The starting design is a 65-residue minibinder that lays its first helix across strands and loops of its target, the ABC-type transport auxiliary lipoprotein component from Malonomonas rubra.

Target sequence: MKKEIIAILTLLLCQGCIQLGSDTQPTRYYLLEPLAEPVVATGSEPLNIKLGPIEFPGYLDRLQIITRGADNAIITAPLDRWAEPLSENFQRTLQENLHRRLGNAEIQLAPWNLNSKPGYQILLTINRFDATLGKQLNVDIRWDIISLSTNGKKTRGHFLSQTEIGKNYGEMVKQLSSALANFSHELAANL

Starting binder sequence: GYIYLGNGIYVTPEEAPYLHWALAKFQHRYLRYRDEYGEDNRELRRLYDLAEQLIDIIEEWFRRQ

A model of the two together, with the target as the first chain:
């Protein structure tokens, strides 16, 4: 009689443990979101743009979403990932954003078509494209625009964006996408 | 046809864009390093100049098509 009661209580405890193990969330995958705005009609002549080289810090160019801890620690998200390497998604999203802002533009990712007529080249150095969750999102991009038709005349800039954010990775990705859209506006205004 | 780079070295027009891209990447990284740290590395500067010569050869070939 007492052994049977103990066996039943043991069985009840095991059921609770089993149910706890089944509640973990699956990994979520993210892409940067391009502009939703329609293509802006610009000029009648094609504008050939070479995009790149683009330099990413090594810690950012991966599938894991990277954040910074309070002690400047680099933290990988346990259940939130990029659907593709960040540098590839960044390049394609920027290409789309620039095309939408400049409808006559042909933006080429590397390796470039060397038969294209000279136009512009955009060089980027990404210093920051991450956040400390619950504090701040930081985007820091140095850019150069080289006019290949005017003996390499260079325009240089430094895009900085700082936004307060919560602890949600979806919010982080939306804010990174918004910063990239704003950056594409700055590039387009200098072409 | 082939693109002659000197010293009996050739690349095809299909290979050239990839070599061109690798050279451009090196040059961008060198300029970033120099601008940020102010260092002047003689060996890397010489390689930067060589990369520019190779880039010029490749680009000239495509212009002459």
């Amino acid at each position: 009689m007492k052994k049977e009661i103990i066996a039943i209580l043991t069985l009840l405890l095991c059921q609770g443990c089993i149910q706890l193990g089944s509640d973990t969330q699956p990994t979520r995958y993210y892409l940067l979101e391009p502009l939703a705005e329609p293509v802006v009609a610009t000029g009648s002549e094609p504008l050939n743009i070479k995009l790149g080289p683009i330099e990413f810090p090594g810690y950012l160019d991966r599938l894991q979403i990277i954040t910074r801890g309070a002690d400047n620690a680099i933290i990988t998200a346990p259940l939130d990932r990029w659907a593709e390497p960040l540098s590839e998604n960044f390049q394609r999203t920027l290409q789309e954003n620039l095309h939408r802002r400049l409808g006559n533009a042909e933006i080429q990712l590397a390796p470039w078509n060397l038969n294209s007529k000279p136009g512009y080249q955009i060089l980027l150095t990404i210093n920051r494209f991450d956040a400390t969750l619950g504090k701040q999102l930081n985007v820091d991009i140095r850019w150069d625009i080289i006019s290949l038709s005017t003996n390499g005349k260079k325009t240089r800039g430094h895009f900085l964006s700082q936004t307060e954010i919560g602890k949600n990775y979806g919010e982080m990705v939306k804010q990174l996408s918004s910063a990239l859209a704003n950056f594409s506006h700055e590039l387009a205004a200098n072409l | 046809g082939y693109i002659y780079l000197g010293n009996g070295i050739y690349v095809t027009p299909e290979e050239a864009p990839y070599l061109h891209w690798a050279l451009a990447k090196f040059q961008h990284r060198y300029l970033r390093y120099r601008d940020e740290y102010g260092e002047d590395n003689r060996e890397l500067r010489r390689l930067y100049d060589l990369a520019e010569q190779l880039i010029d050869i490749i680009e000239e070939w495509f212009r002459r098509q």

All structures here are modelled, and every effect on binding is a computed judgment of the interface rather than a measurement.

Early in the first helix, binder residues P17, Y18, H20, W21 and A24 gather around a target loop bearing A110, P111, W112 and L114, joined by F62 from the second helix. Farther along, binder K25, H28, R29, R32 and D35 meet the target's P53, E55 and neighbouring strands.

What do K25E and H28F do in the middle of the first helix? Together they are predicted to improve binding, and this mutant becomes the running best. Position 25 reverses its charge but still rests on target P53. F28 gives up the histidine's hydrogen bonds to target T125 and the L124 backbone, keeps P53 and L123, and adds packing against E55. A nonpolar ring may suit this partly hydrophobic patch, though either mutation could be responsible.

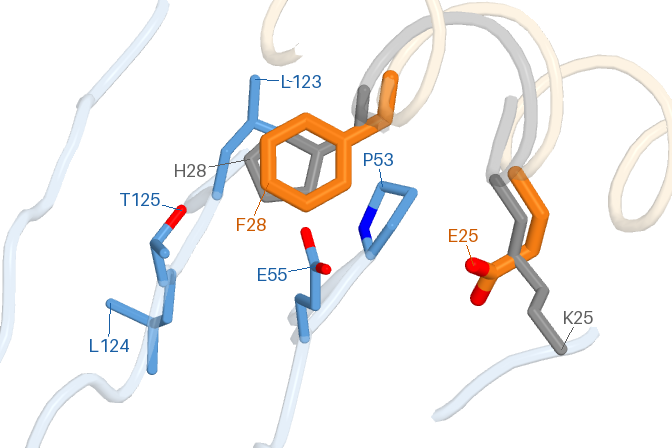
H28F and K25E beside target P53, E55 and L123, with old side chains gray, new ones orange and target residues blue. The close-ups each come from a single predicted structure, whose polar contacts are dashed; the text follows the consensus of the predictions, so the two can differ.

How does the binder respond to H20W with R29K? The pair is predicted to impair binding severely. H20 lies against target W112 and L114, while R29 has no consistent partner in the running best. The mutant cannot be placed reliably on the target, so crowding by the larger tryptophan is only a guess.

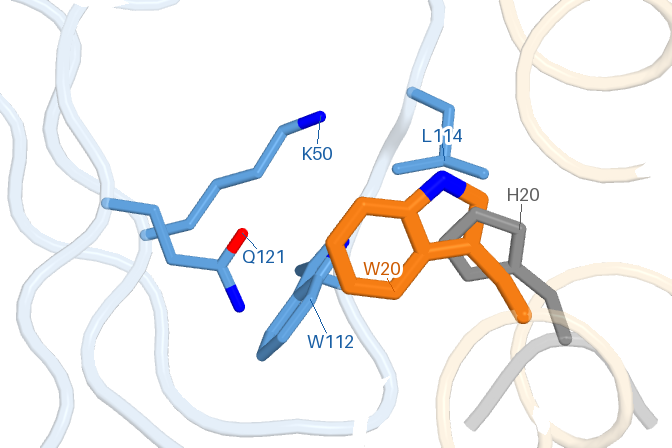
H20W with target K50, W112, L114 and Q121.

What follows from R29Y and R32G? They are predicted to destabilize the complex greatly, leaving no dependable binding arrangement. In the running best, R32 forms a salt bridge with target E55. Glycine has no side chain to offer there and tends to loosen helices, which may matter alongside the change at 29.

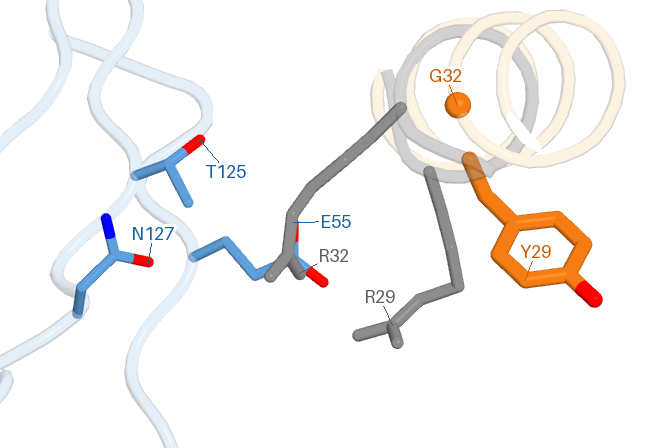
R32G and R29Y with target E55, T125 and N127.

What is the effect of A24Q? It is predicted to leave binding about the same, and the running best stands. Glutamine retains alanine's contact with target W112 and adds a hydrogen bond to Q121. That bond may only repay the cost of immobilizing a flexible side chain and removing its water.

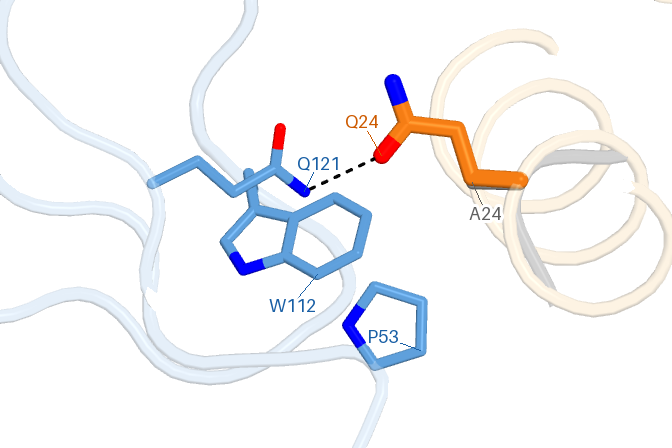
A24Q among target P53, W112 and Q121.

How do W21V, D35I, I58L and F62I fare across the two helices? This mutant is predicted to impair binding sharply, and its position on the target is uncertain. Beforehand, W21 covers target A110, P111 and W112, and F62 meets L114 and N115, whereas binder D35 and I58 only graze the surface. Losing both aromatic rings is a plausible cause, though no mutation is isolated.

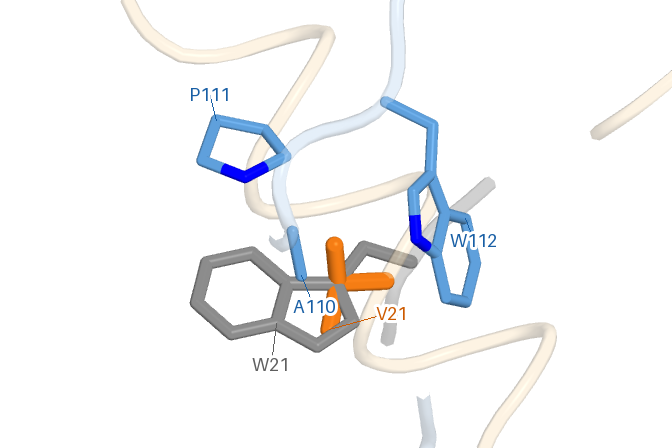
W21V facing target A110, P111 and W112.

What about W21I alone? It is predicted to destabilize the complex greatly. Isoleucine still reaches target A110 and W112 but loses P111, and a new contact between binder F28 and target L124 does not compensate. Hydrophobic character alone seems insufficient: the loop probably favors tryptophan's broad, flat ring, a common partner for proline.

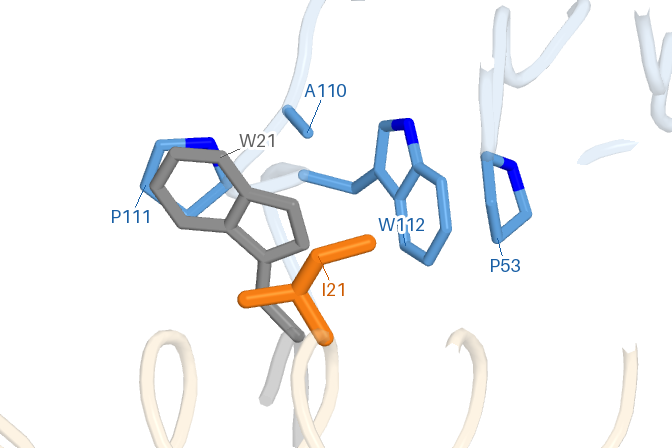
W21I with target P53, A110, P111 and W112.

Where do W21P and E25L lead? They are predicted to impair binding heavily, with no trustworthy placement for the mutant. Proline removes the ring that covers the target loop and can also distort a helix. Whatever leucine does in place of E25, which touches target P53, cannot be separated from that.

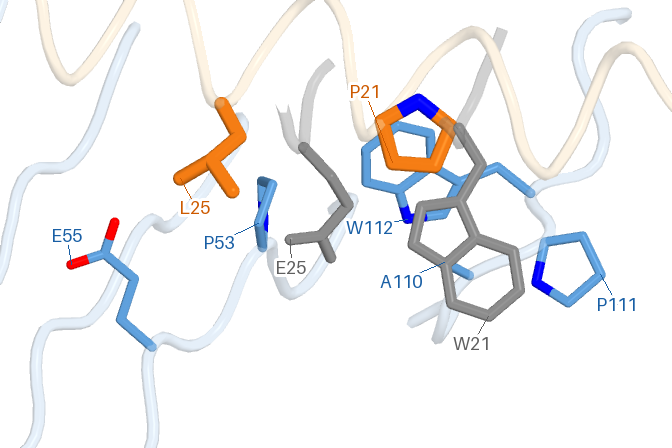
W21P and E25L with target P53, E55, P111 and W112.

What happens with Y18H and R29E? The combination is predicted to destabilize the complex severely, and no clear docking emerges. Histidine offers a smaller, more polar ring where Y18 leans on target P111. Glutamate at 29 might also be repelled by target E55, which pairs with R29 in the starting design.

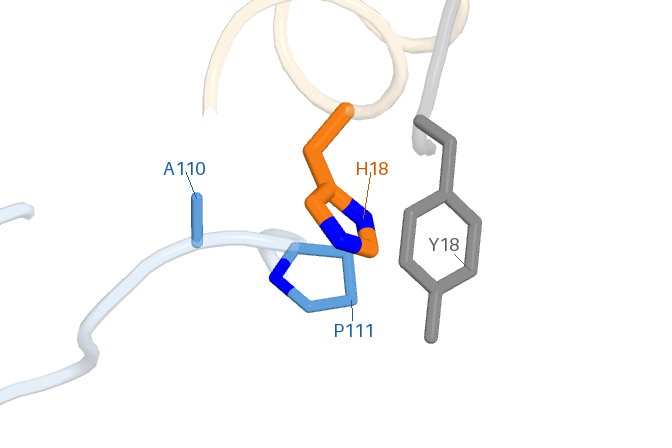
Y18H next to target A110 and P111.

How does W21Q behave alongside I58W? This mutant is predicted to impair binding. Q21 keeps target A110 and P111 but loses W112, while binder F28 picks up target L124. On the second helix, W58 only brushes target L114, just as isoleucine does. Incomplete coverage of the loop from position 21 again seems the likeliest reason.

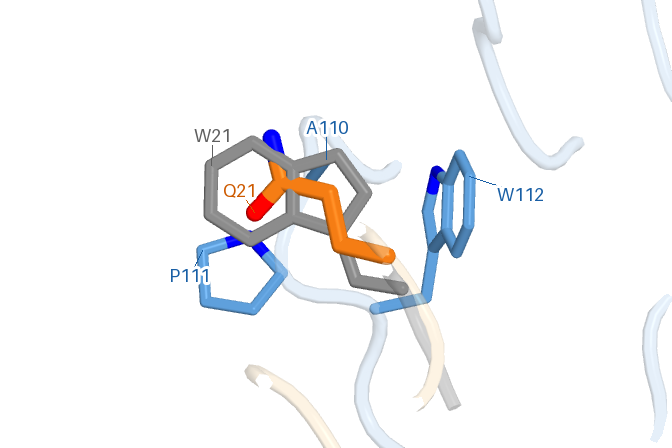
W21Q alongside target A110, P111 and W112.

What comes of P17I with R29Y? The two are predicted to impair binding greatly. Yet I17 keeps the proline's contact with target L114 and adds P111, and neither side chain at 29 engages the target consistently. The contacts do not explain this outcome.

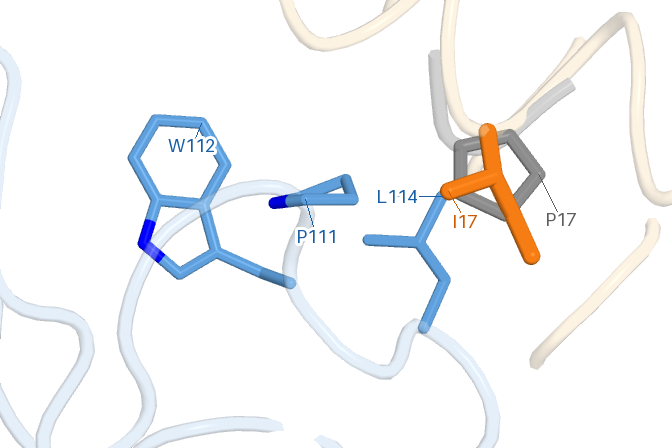
P17I near target P111, W112 and L114.

What if R29N is paired with F62W? The mutant is predicted to destabilize the complex sharply, and its binding geometry is unresolved. Tryptophan may be too bulky for the place F62 occupies against target L114 and N115. However, every mutant so far that replaces binder R29 has lost ground, so the arginine might matter despite lacking a regular partner.

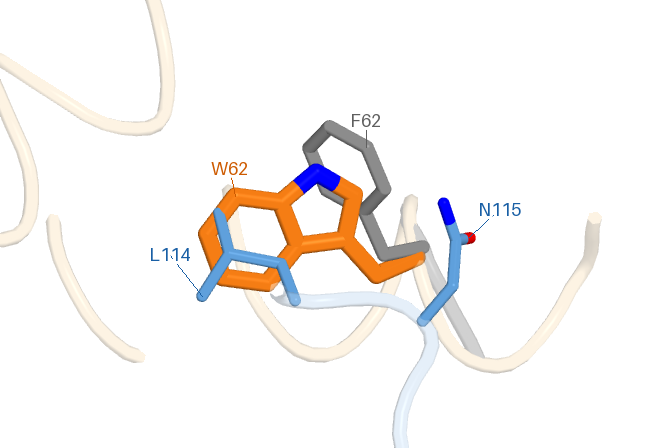
F62W by target L114 and N115, with the mutant superimposed on the earlier design's pose.

How do F28Q and F62A play out? They are predicted to impair binding severely. Q28 regains the original histidine's hydrogen bonds to target T125 and the L124 backbone, but loses packing against E55 and L123. A62 retains target L114 and loses N115, while binder I58 settles against L114. The hydrogen bonds apparently cannot make up for two missing aromatic rings.

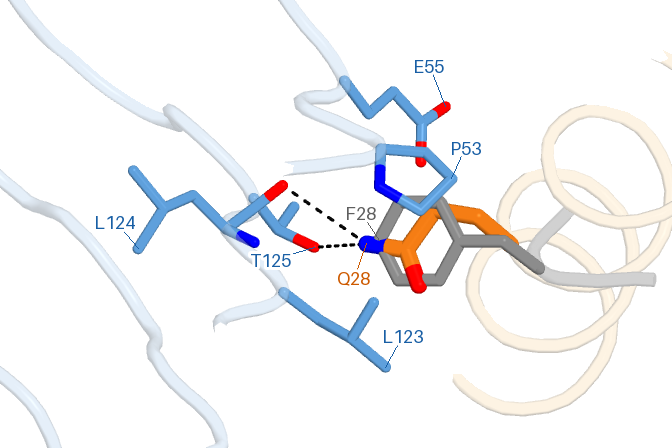
F28Q with target P53, L123, L124 and T125.

What does R32N do farther along the first helix? It is predicted to stabilize the complex, and it joins K25E and H28F in the running best. The salt bridge to target E55 gives way to hydrogen bonds with both E55 and T125, and binder F28 gains contact with target L124. A short amide may fit this polar spot more neatly than a long, flexible arginine.

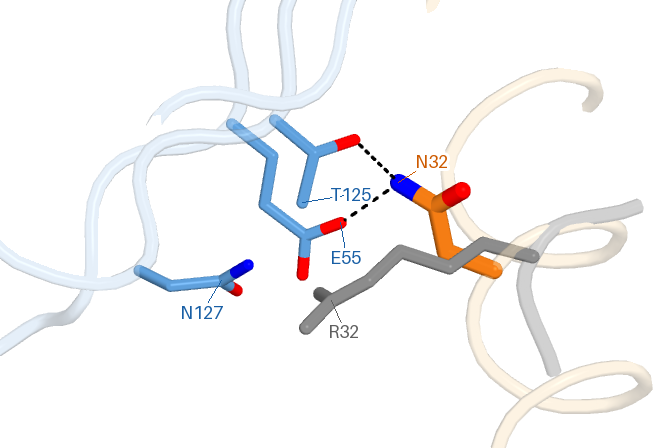
R32N with target E55, T125 and N127.

What results from combining H20N, F28M, R29K and F62W? The set is predicted to destabilize the complex greatly, and the binder finds no convincing position. It removes the rings that meet target W112 and L114 from position 20 and target P53, E55, L123 and L124 from position 28. That may be costly, but R29K and F62W also appear in earlier losing mutants, so blame cannot be assigned.

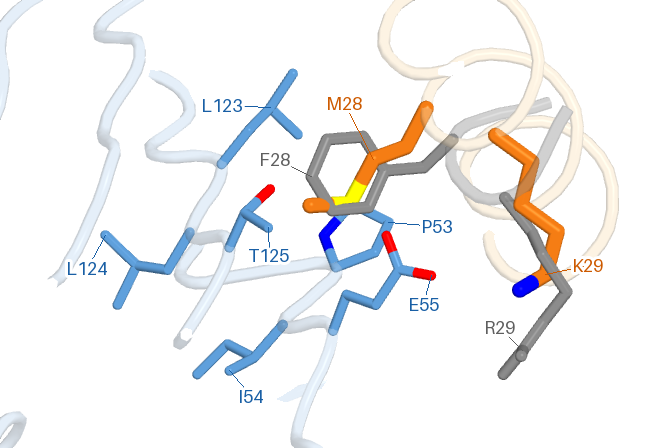
F28M and R29K with target P53, E55, L123 and L124.

And F28L with R29W? This pair is predicted to impair binding. L28 touches target P53 and I54 but leaves E55, L123 and L124, and W29 loses arginine's faint contact with E55. The binder shifts, bringing its H20, A24 and L31 against target K50, P53 and D144, respectively. Phenylalanine may help hold the helix in register by spanning loop and strand.

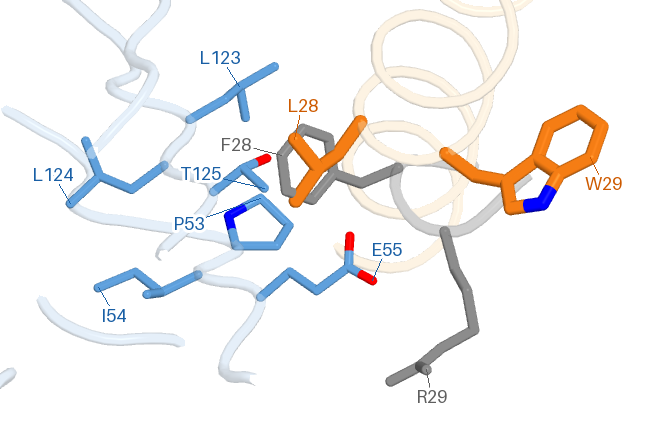
F28L and R29W with target P53, I54, E55 and L123.

What does the charge reversal E25R bring? It is predicted to destabilize the complex. E25 sits against target P53, whereas arginine only skims P53 and E55. Target E55 also forms a salt bridge with binder R29 and loses its hydrogen bond from binder N32. The looser packing and rearranged polar contacts seem to outweigh the new charge pair.

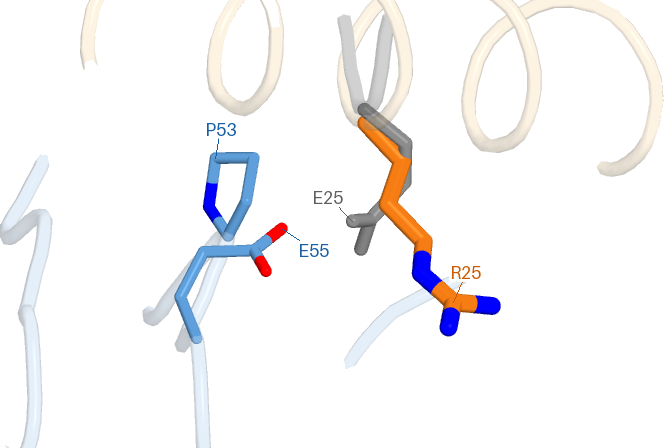
E25R beside target P53 and E55.

How do H20Y, A24Q, D35E and E36R act together along the first helix? They are predicted to improve binding, and all four enter the running best. Y20 keeps the contacts with target W112 and L114, and Q24 adds its hydrogen bond to target Q121. Positions 35 and 36, previously without stable partners, now form salt bridges: E35 with target R142 and R156, and R36 with target E55, although R36 also lies near the like-charged R142. Since A24Q alone makes little difference earlier, the longer, complementary charged side chains are an attractive explanation, but their contribution is not isolated.

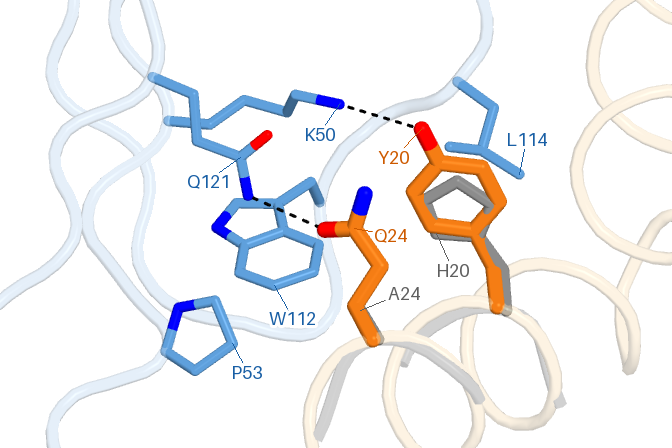
H20Y and A24Q with target W112, L114 and Q121.

What do Y20P and R36F change? They are predicted to impair binding drastically, and the mutant has no well-defined seat on the target. Proline replaces a ring lying against target W112 and L114 and may disturb the helix, while phenylalanine cannot keep the salt bridge to target E55. Either loss could contribute.

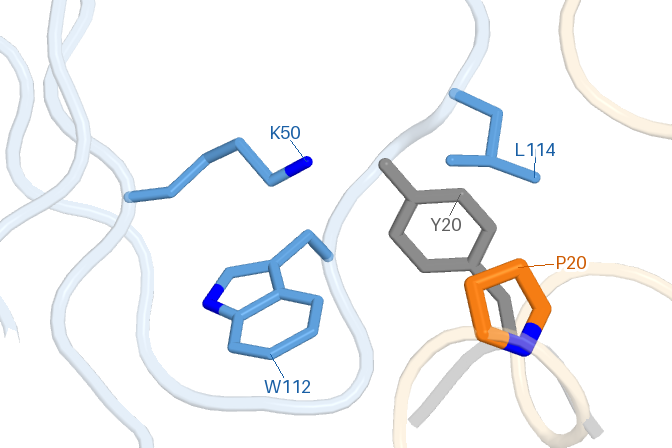
Y20P with target K50, W112 and L114.

The best design overall carries H20Y, A24Q, K25E, H28F, R32N, D35E and E36R. Together these are predicted to improve binding greatly over the start, and the interface is modelled with confidence.

Final binder sequence: GYIYLGNGIYVTPEEAPYLYWALQEFQFRYLNYRERYGEDNRELRRLYDLAEQLIDIIEEWFRRQ

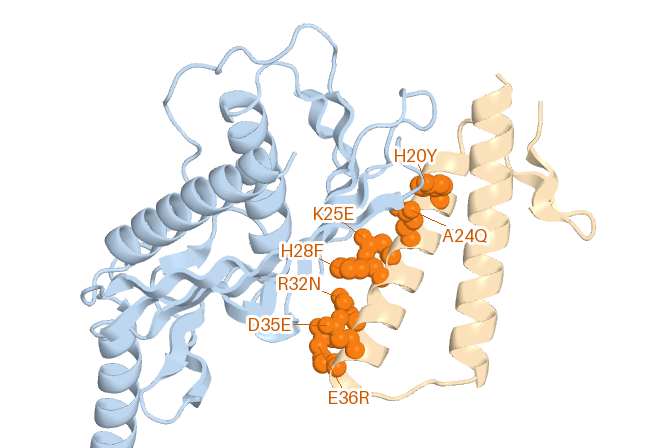
The whole final complex, with the target pale blue, the binder pale orange and side chains that differ from the start as orange spheres.

Against this target, the predictions favor aromatic cover for the loop from A110 to N115. Tryptophan at binder position 21 has the clearest support, flanked by P17, Y18, a histidine or tyrosine at 20, and F62. At mid-helix they favor phenylalanine at 28, spanning target P53, L123 and L124, and glutamate over arginine at 25, while 24 accepts alanine or glutamine. At the polar end they favor asparagine at 32, linking target E55 and T125. With less certainty, they also favor an acid at 35 facing target R142 and R156 and a base at 36 facing target E55.

The predictions argue against shrinking binder W21. On the evidence of combined mutations only, they also discourage replacing F28, F62 or R29, and putting proline or glycine within the contacting stretch of the first helix.